# Fitting a nanobody to a polyhydroxyalkanoic acid system protein

An arginine projects from a helix of the target, a polyhydroxyalkanoic acid system protein from Caulobacteraceae, and hydrogen-bonds with the starting nanobody's CDR3 loop. The site also offers a lysine and a hydrophobic surface rich in methionine.

Target sequence: MSKPITITIPHKLGAAEARRRIESGFAQLASQIPGGSADQVQQTWNGDTLTFSAVAMGQTISGTLDVLGDLVKLDIVLPGMLGMIAGKIRDQLQKRGQLLLENK

Starting nanobody: EVQLVESGGGVVQPGGSLRLSCAASGFTFDDYFDYWYRQAAGIERELIASISDDGDTEYVDSVKGRFTISRDNSENTMYLQMNSLRAEDTGLYYCARLEIDVNPNTPIFNFLKVYWGQGTLVTVSS

The two are predicted to dock like this:
Amino acid sequence: MSKPITITIPHKLGAAEARRRIESGFAQLASQIPGGSADQVQQTWNGDTLTFSAVAMGQTISGTLDVLGDLVKLDIVLPGMLGMIAGKIRDQLQKRGQLLLENK
Amino acid sequence: EVQLVESGGGVVQPGGSLRLSCAASGFTFDDYFDYWYRQAAGIERELIASISDDGDTEYVDSVKGRFTISRDNSENTMYLQMNSLRAEDTGLYYCARLEIDVNPNTPIFNFLKVYWGQGTLVTVSS
């Protein structure tokens, strides 16, 4: 009973700068996983696509993040009963992603 | 100090009932979700029931129709009513709370916080 989340964040940074900001933010996530450790976070970049997984609350969360020149697309799969928080996670990631990719 | 404390475990015959409690203290009362987990000897901890900030509930198939999760926000306490207990329900039962930090000044992707209780033992005697 997995719940997929798809988040699309437009930006005007270009792929290189958007990726740099995402890598910095994701490194912060890996160091502070609730109920887990940095050793339980896996991430692999292939070109401008990140594939990731993490263990939180004894459940594996996985997904991909595609960095494009004008857009970042994030696809996350939440396991079973963590799917009930999918809407809240989507809202927070959309808001925080928009702030992260804001051209300041 | 943040704390979750379970109680209400004990020994019961097959077909019996128990009500577990999980008292919460020290939380800041942002959005949160509450869960019950159980762990049988030699097995990984299993998520069995959840309740959202809006009161929506979900259950794994093995407990549907037998277990009911609920929450009393005025008492900062959540519950698990367990009916029609079976030998395979024996284990250590934990409550957990997932908080969502809406403060934009925290690290950009670190907005989920999870807390665990110490567990309460349920034994269903054959």

All structures and changes in binding here are computed, not measured. Each candidate is compared with the reference, the best design so far. Numbering is sequential along each chain, following no antibody scheme.

## Candidate 1

Problem: In the binder's CDR1, D31 forms a salt bridge with target K88. What does D31->G do?

Solution: The mutation is predicted to be neutral, and the reference stays. Glycine makes no lasting contact, so this bridge seems dispensable, perhaps because binder D53 also pairs with K88.

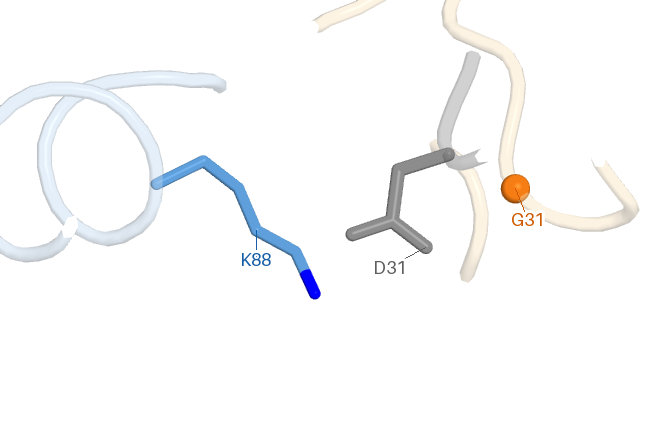
D31->G beside target K88, with the old side chain gray, the new residue orange and the target blue. These views use one predicted model apiece and draw its polar contacts as dashes; a bond that most other predictions lack is treated as absent in the text.

## Candidate 2

Problem: CDR1 residue Y35 rests against target M57. How does Y35->W fare?

Solution: It is predicted to bind about equally well and is not kept. Tryptophan reaches target L82 and M84 as well as M57, but binder S52 leaves M84 and binder L98 leaves target I85, possibly cancelling the gain.

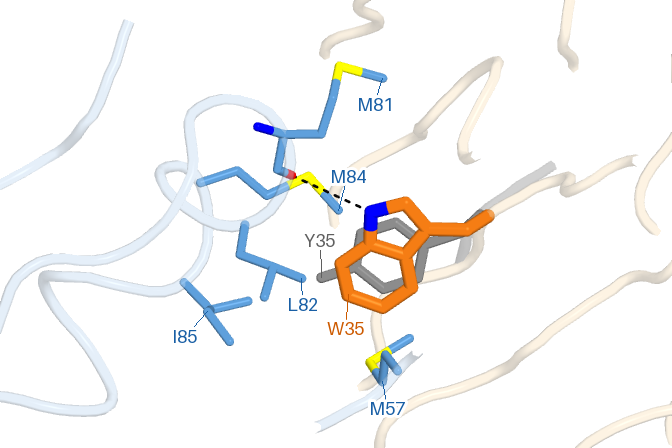
Y35->W with target M57, M81, L82, M84 and I85.

## Candidate 3

Problem: K113 in CDR3 grazes target P34. What follows from the charge reversal K113->E?

Solution: Predicted binding is essentially unchanged, and the reference stands. Glutamate finds no steady partner, suggesting that charge matters little at this fringe position.

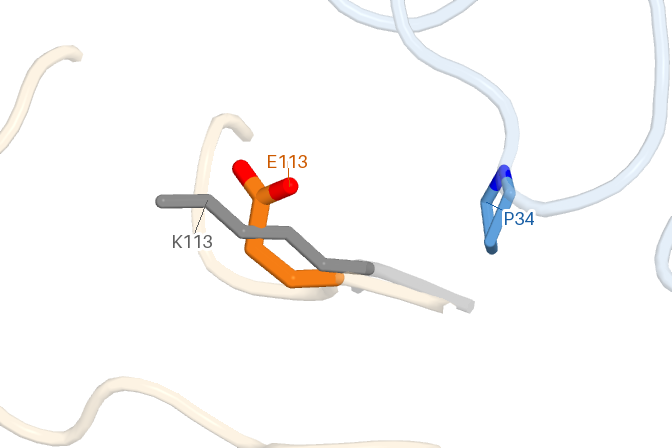
K113->E near target P34.

## Candidate 4

Problem: S50 in CDR2 lies against target M84. What happens when S50->G removes its side chain?

Solution: This is a better predicted binder and becomes the reference. Glycine only brushes target M81 and M84, while binder Y35 now meets M84. The vacated space may let the methionine settle against the ring.

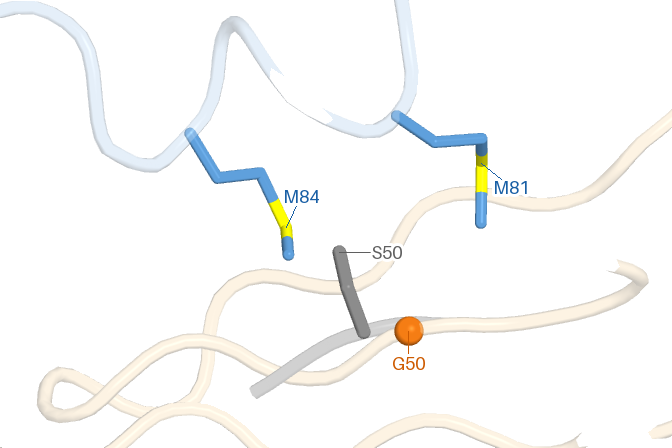
S50->G with target M81 and M84.

## Candidate 5

Problem: Binder G50 skims target M81 and M84. In CDR3, P104 contacts target L99, and I108 contacts target G25, R96 and L100. What is the effect of G50->S/P104->T/I108->E?

Solution: The combination is predicted to be beneficial, and all three mutations carry forward. Serine again sits against M84. T104 and E108 make backbone hydrogen bonds to R96, the site's arginine, which gains a salt bridge with binder D101 and loses its bond to binder N103. A more polar, acidic loop may suit this arginine, though no single mutation can be credited.

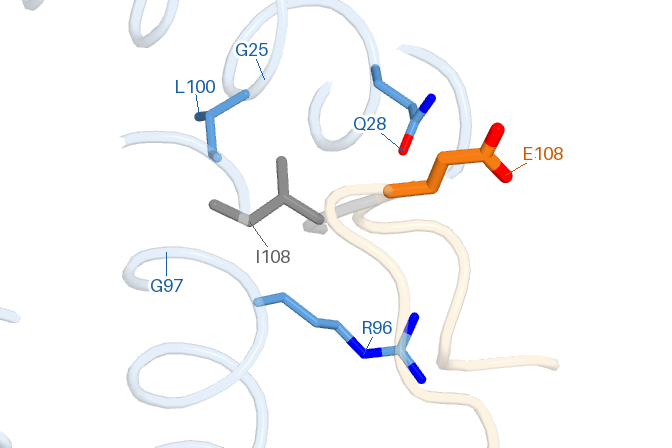
I108->E with target G25, Q28, R96, G97 and L100.

## Candidate 6

Problem: L112 in CDR3 leans on target P34. How does L112->R compare?

Solution: It is predicted to bind far worse and is discarded. No reliable bound arrangement emerges, so its contacts are unknown. A long, charged side chain plausibly fits badly where leucine meets a nonpolar proline ring.

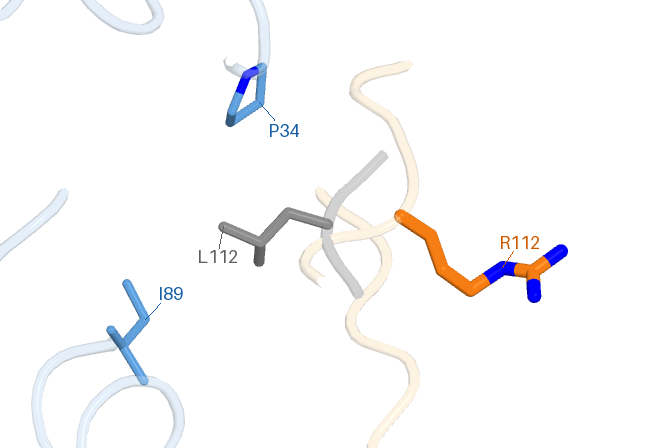
L112->R superimposed on the earlier design's pose, with target P34 and I89.

## Candidate 7

Problem: CDR2 residue E58 contacts target M84. In CDR3, V102 contacts target Q92 and N105 grazes target L99. What does E58->Q/V102->D/N105->Y bring?

Solution: The result is a poorer predicted binder and is dropped. Q58 adds contact with target M81 and Y105 remains peripheral, while D102 only skims target Q92 and R96. Binder D101 loses its salt bridge to R96. Looser contact along this helix may be responsible, but the mutations are not separated.

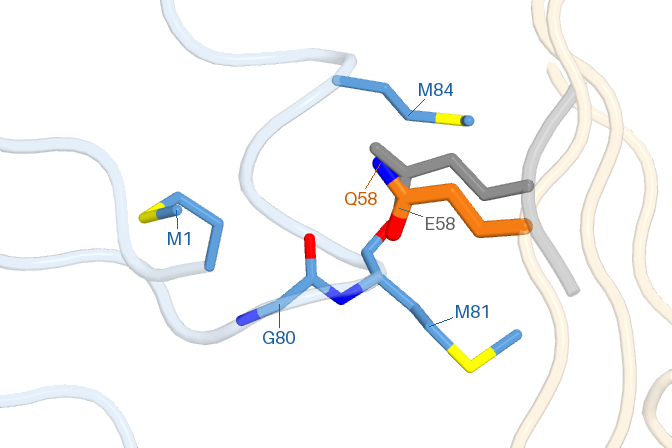
E58->Q with target M1, G80, M81 and M84.

## Candidate 8

Problem: F109 in CDR3 nestles among target G25, L29, L93, R96 and L100, and its backbone bonds to target Q28. What comes of F109->N?

Solution: It is predicted to be deleterious, so phenylalanine stays. Asparagine offers only a backbone hydrogen bond to R96, and binder D101 loses its bonds to that arginine. A small amide probably cannot replace a ring among leucines.

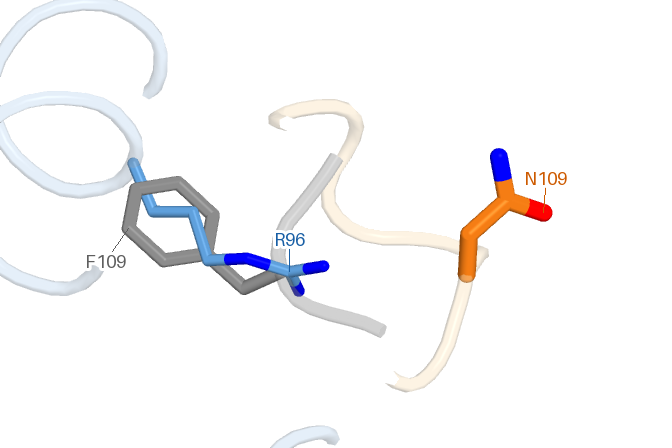
F109->N beside target R96, with the old binder superimposed on the new pose.

## Candidate 9

Problem: D53 in CDR2 pairs with target K88. In CDR3, T106 brushes target R96 and L99, and N110 brushes target Q28, Q32 and R96. How does D53->E/T106->P/N110->D fare?

Solution: It is predicted to bind worse and is set aside. E53 keeps the salt bridge, P106 rests on L99, and D110 grazes Q32. Binder D101 again loses its bridge to R96, a possible cause that cannot be traced to one mutation.

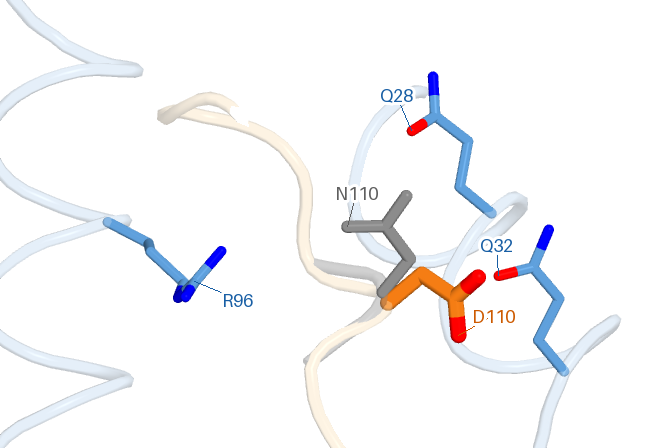
N110->D with target Q28, Q32 and R96.

## Candidate 10

Problem: Binder D53 forms a salt bridge with target K88. What if D53->K reverses its charge?

Solution: The change is predicted to be neutral and is not adopted. Lysine holds no steady contact. Binder D31 may suffice for K88, or new packing, such as binder V60 against target M81, may compensate.

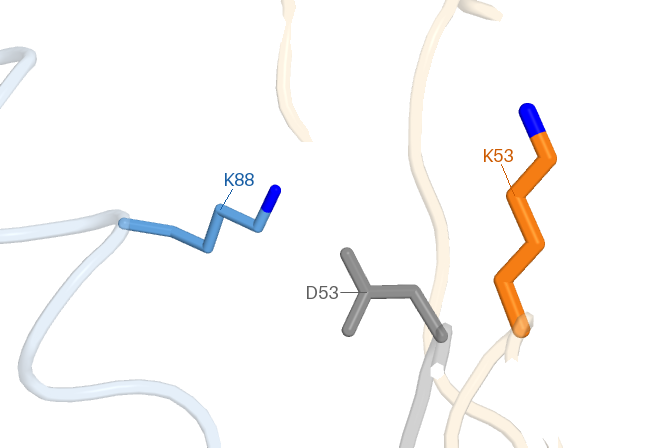
D53->K near target K88.

## Candidate 11

Problem: S52 in CDR2 touches target M84. What does S52->W do?

Solution: It gives a poorer predicted binder, so serine remains. Tryptophan still contacts only M84, while binder F109 loses touch with target G25. The bulk may nudge the binder, though the contacts offer no clear explanation.

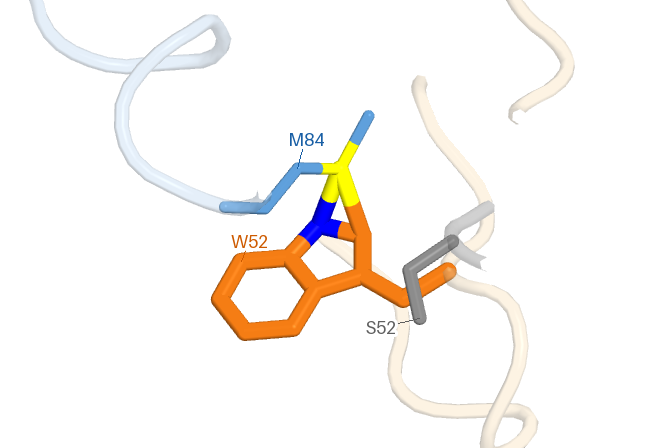
S52->W beside target M84.

## Candidate 12

Problem: In CDR3, P107 lies on target L99 and L100, N110 skims target Q28, Q32 and R96, and F111 presses against target Q92, L93 and R96. What follows from P107->W/N110->T/F111->Y?

Solution: This is a far poorer predicted binder and is rejected. The nanobody shifts, with W107 meeting target K95 while T110 and Y111 lack stable contacts. Binder Y35 loses its packing against target M57, and binder Y37 its hydrogen bond to that residue. The altered loop probably no longer fits its helix, though the blame cannot be apportioned.

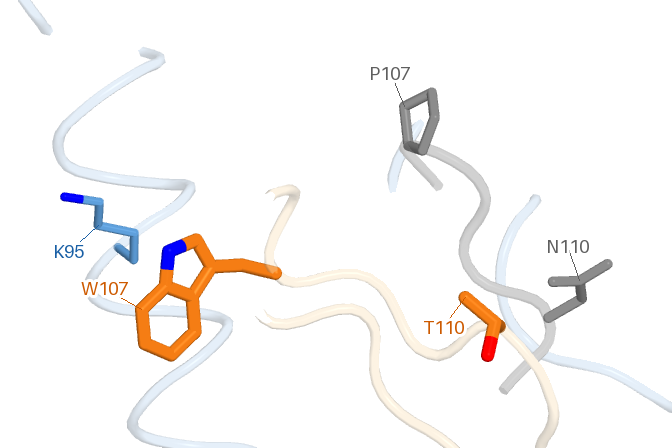
P107->W/N110->T near target K95, with the old binder superimposed on the new pose.

## Candidate 13

Problem: CDR1 residue F33 contacts target M84, I85 and K88. Binder V102 meets target Q92, and binder N105 grazes target L99. How does F33->Y/V102->D/N105->P compare?

Solution: The set is predicted to be deleterious and is not kept. Y33 retains the same partners, D102 and P105 touch the target only lightly, and binder D101 loses its salt bridge. Candidate 7 shares V102->D and that loss, which casts suspicion on the aspartate without isolating it.

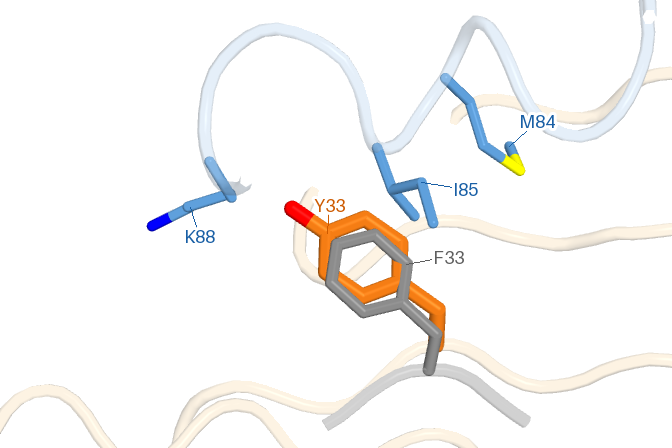
F33->Y with target M84, I85 and K88.

## Candidate 14

Problem: I51 in CDR2 scarcely reaches target M84. What is the effect of I51->F?

Solution: It is a comparable predicted binder, and the reference holds. Phenylalanine also just grazes M84, suggesting that this side chain contributes little to the interface.

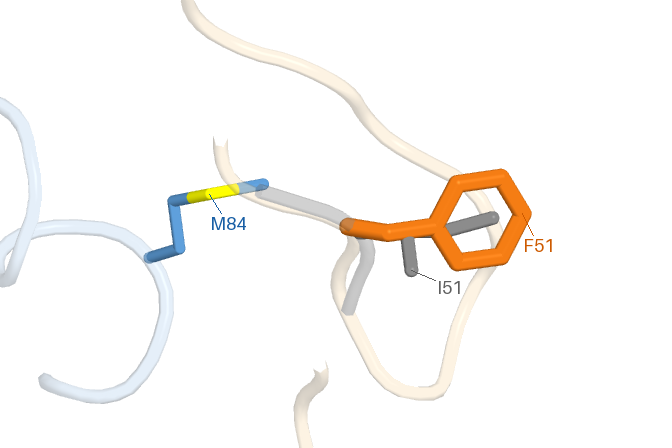
I51->F near target M84.

## Candidate 15

Problem: Binder Y35 rests against target M57. What happens when Y35->F removes its hydroxyl?

Solution: The design is predicted to bind better and becomes the reference. F35 contacts target M57 and L82. Binder S50 gains a hydrogen bond to the backbone of target M81, while binder V60 and L98 gain packing against target M81 and I85, respectively. Tryptophan also reaches L82 without benefit, so the advantage may lie in a compact, nonpolar ring that lets its neighbors settle.

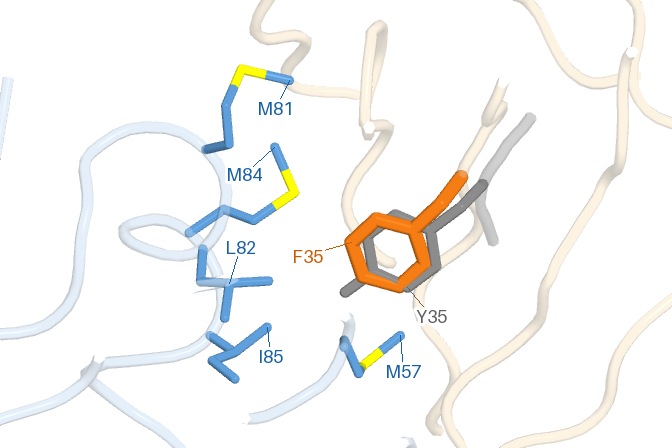
Y35->F with target M57, M81, L82, M84 and I85.

## Candidate 16

Problem: L98 in CDR3 sits among target P34, M57 and I85. What does L98->F bring?

Solution: It is predicted to bind worse, and leucine is retained. The ring trades P34 for target I89, and binder L112 also leaves P34. Despite new contacts elsewhere, the larger side chain may push the loop off that proline.

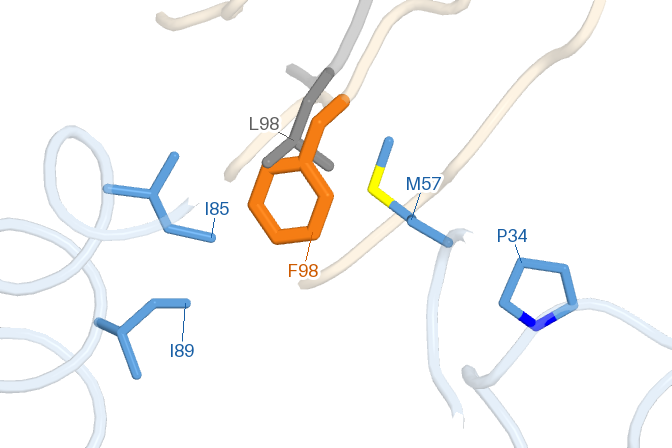
L98->F with target P34, M57, I85 and I89.

## Candidate 17

Problem: T106 in CDR3 lightly touches target R96 and L99. How does T106->V fare?

Solution: The mutation is predicted to be neutral and is left out. The similarly sized valine makes the same glancing contacts, so the hydroxyl appears unimportant in this reference.

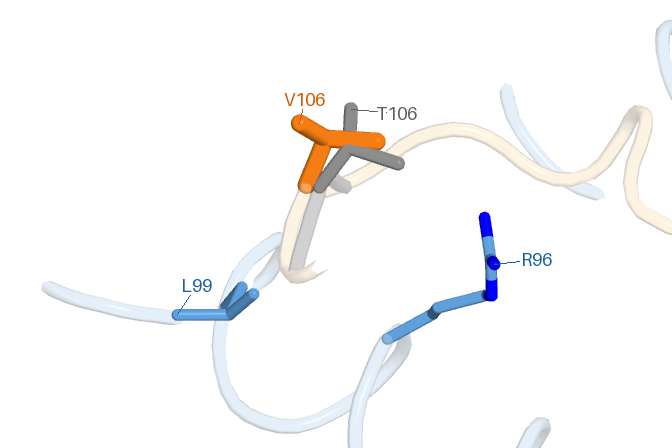
T106->V with target R96 and L99.

## The final design

Candidate 15 is the best overall and a far better predicted binder than the start. It carries Y35->F/P104->T/I108->E, with position 50 back to serine.

Final nanobody: EVQLVESGGGVVQPGGSLRLSCAASGFTFDDYFDFWYRQAAGIERELIASISDDGDTEYVDSVKGRFTISRDNSENTMYLQMNSLRAEDTGLYYCARLEIDVNTNTPEFNFLKVYWGQGTLVTVSS

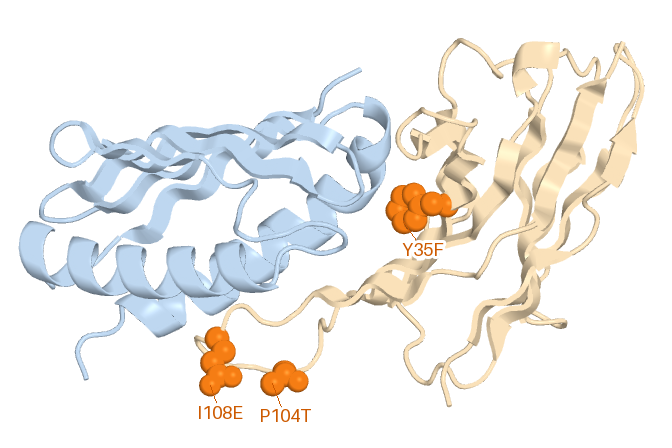
The final complex, with the target pale blue, the binder pale orange and side chains that differ from the start as orange spheres.

## What does this target want from a binder?

The predictions favor well-fitted nonpolar side chains against the target's methionine-rich surface. Binder F33 covers target M84 and I85, while binder F35, Y37 and L98 surround target M57. Size matters: phenylalanine is preferred to tyrosine or tryptophan at 35, leucine to phenylalanine at 98, and serine to tryptophan at 52.

Around target R96, they favor a CDR3 that offers backbone hydrogen bonds, as T104 and E108 do, and a salt bridge from D101. Hydrophobic binder residues V102, P107, F109 and F111 flank these bonds, and L112 covers target P34.

The predictions argue against arginine at binder position 112 and asparagine at 109, and less specifically against aspartate at 102 or changing 107, 110 and 111 together. Binder positions 31, 51, 53, 106 and 113 each tolerate the single mutation tried, even where it costs a salt bridge to target K88.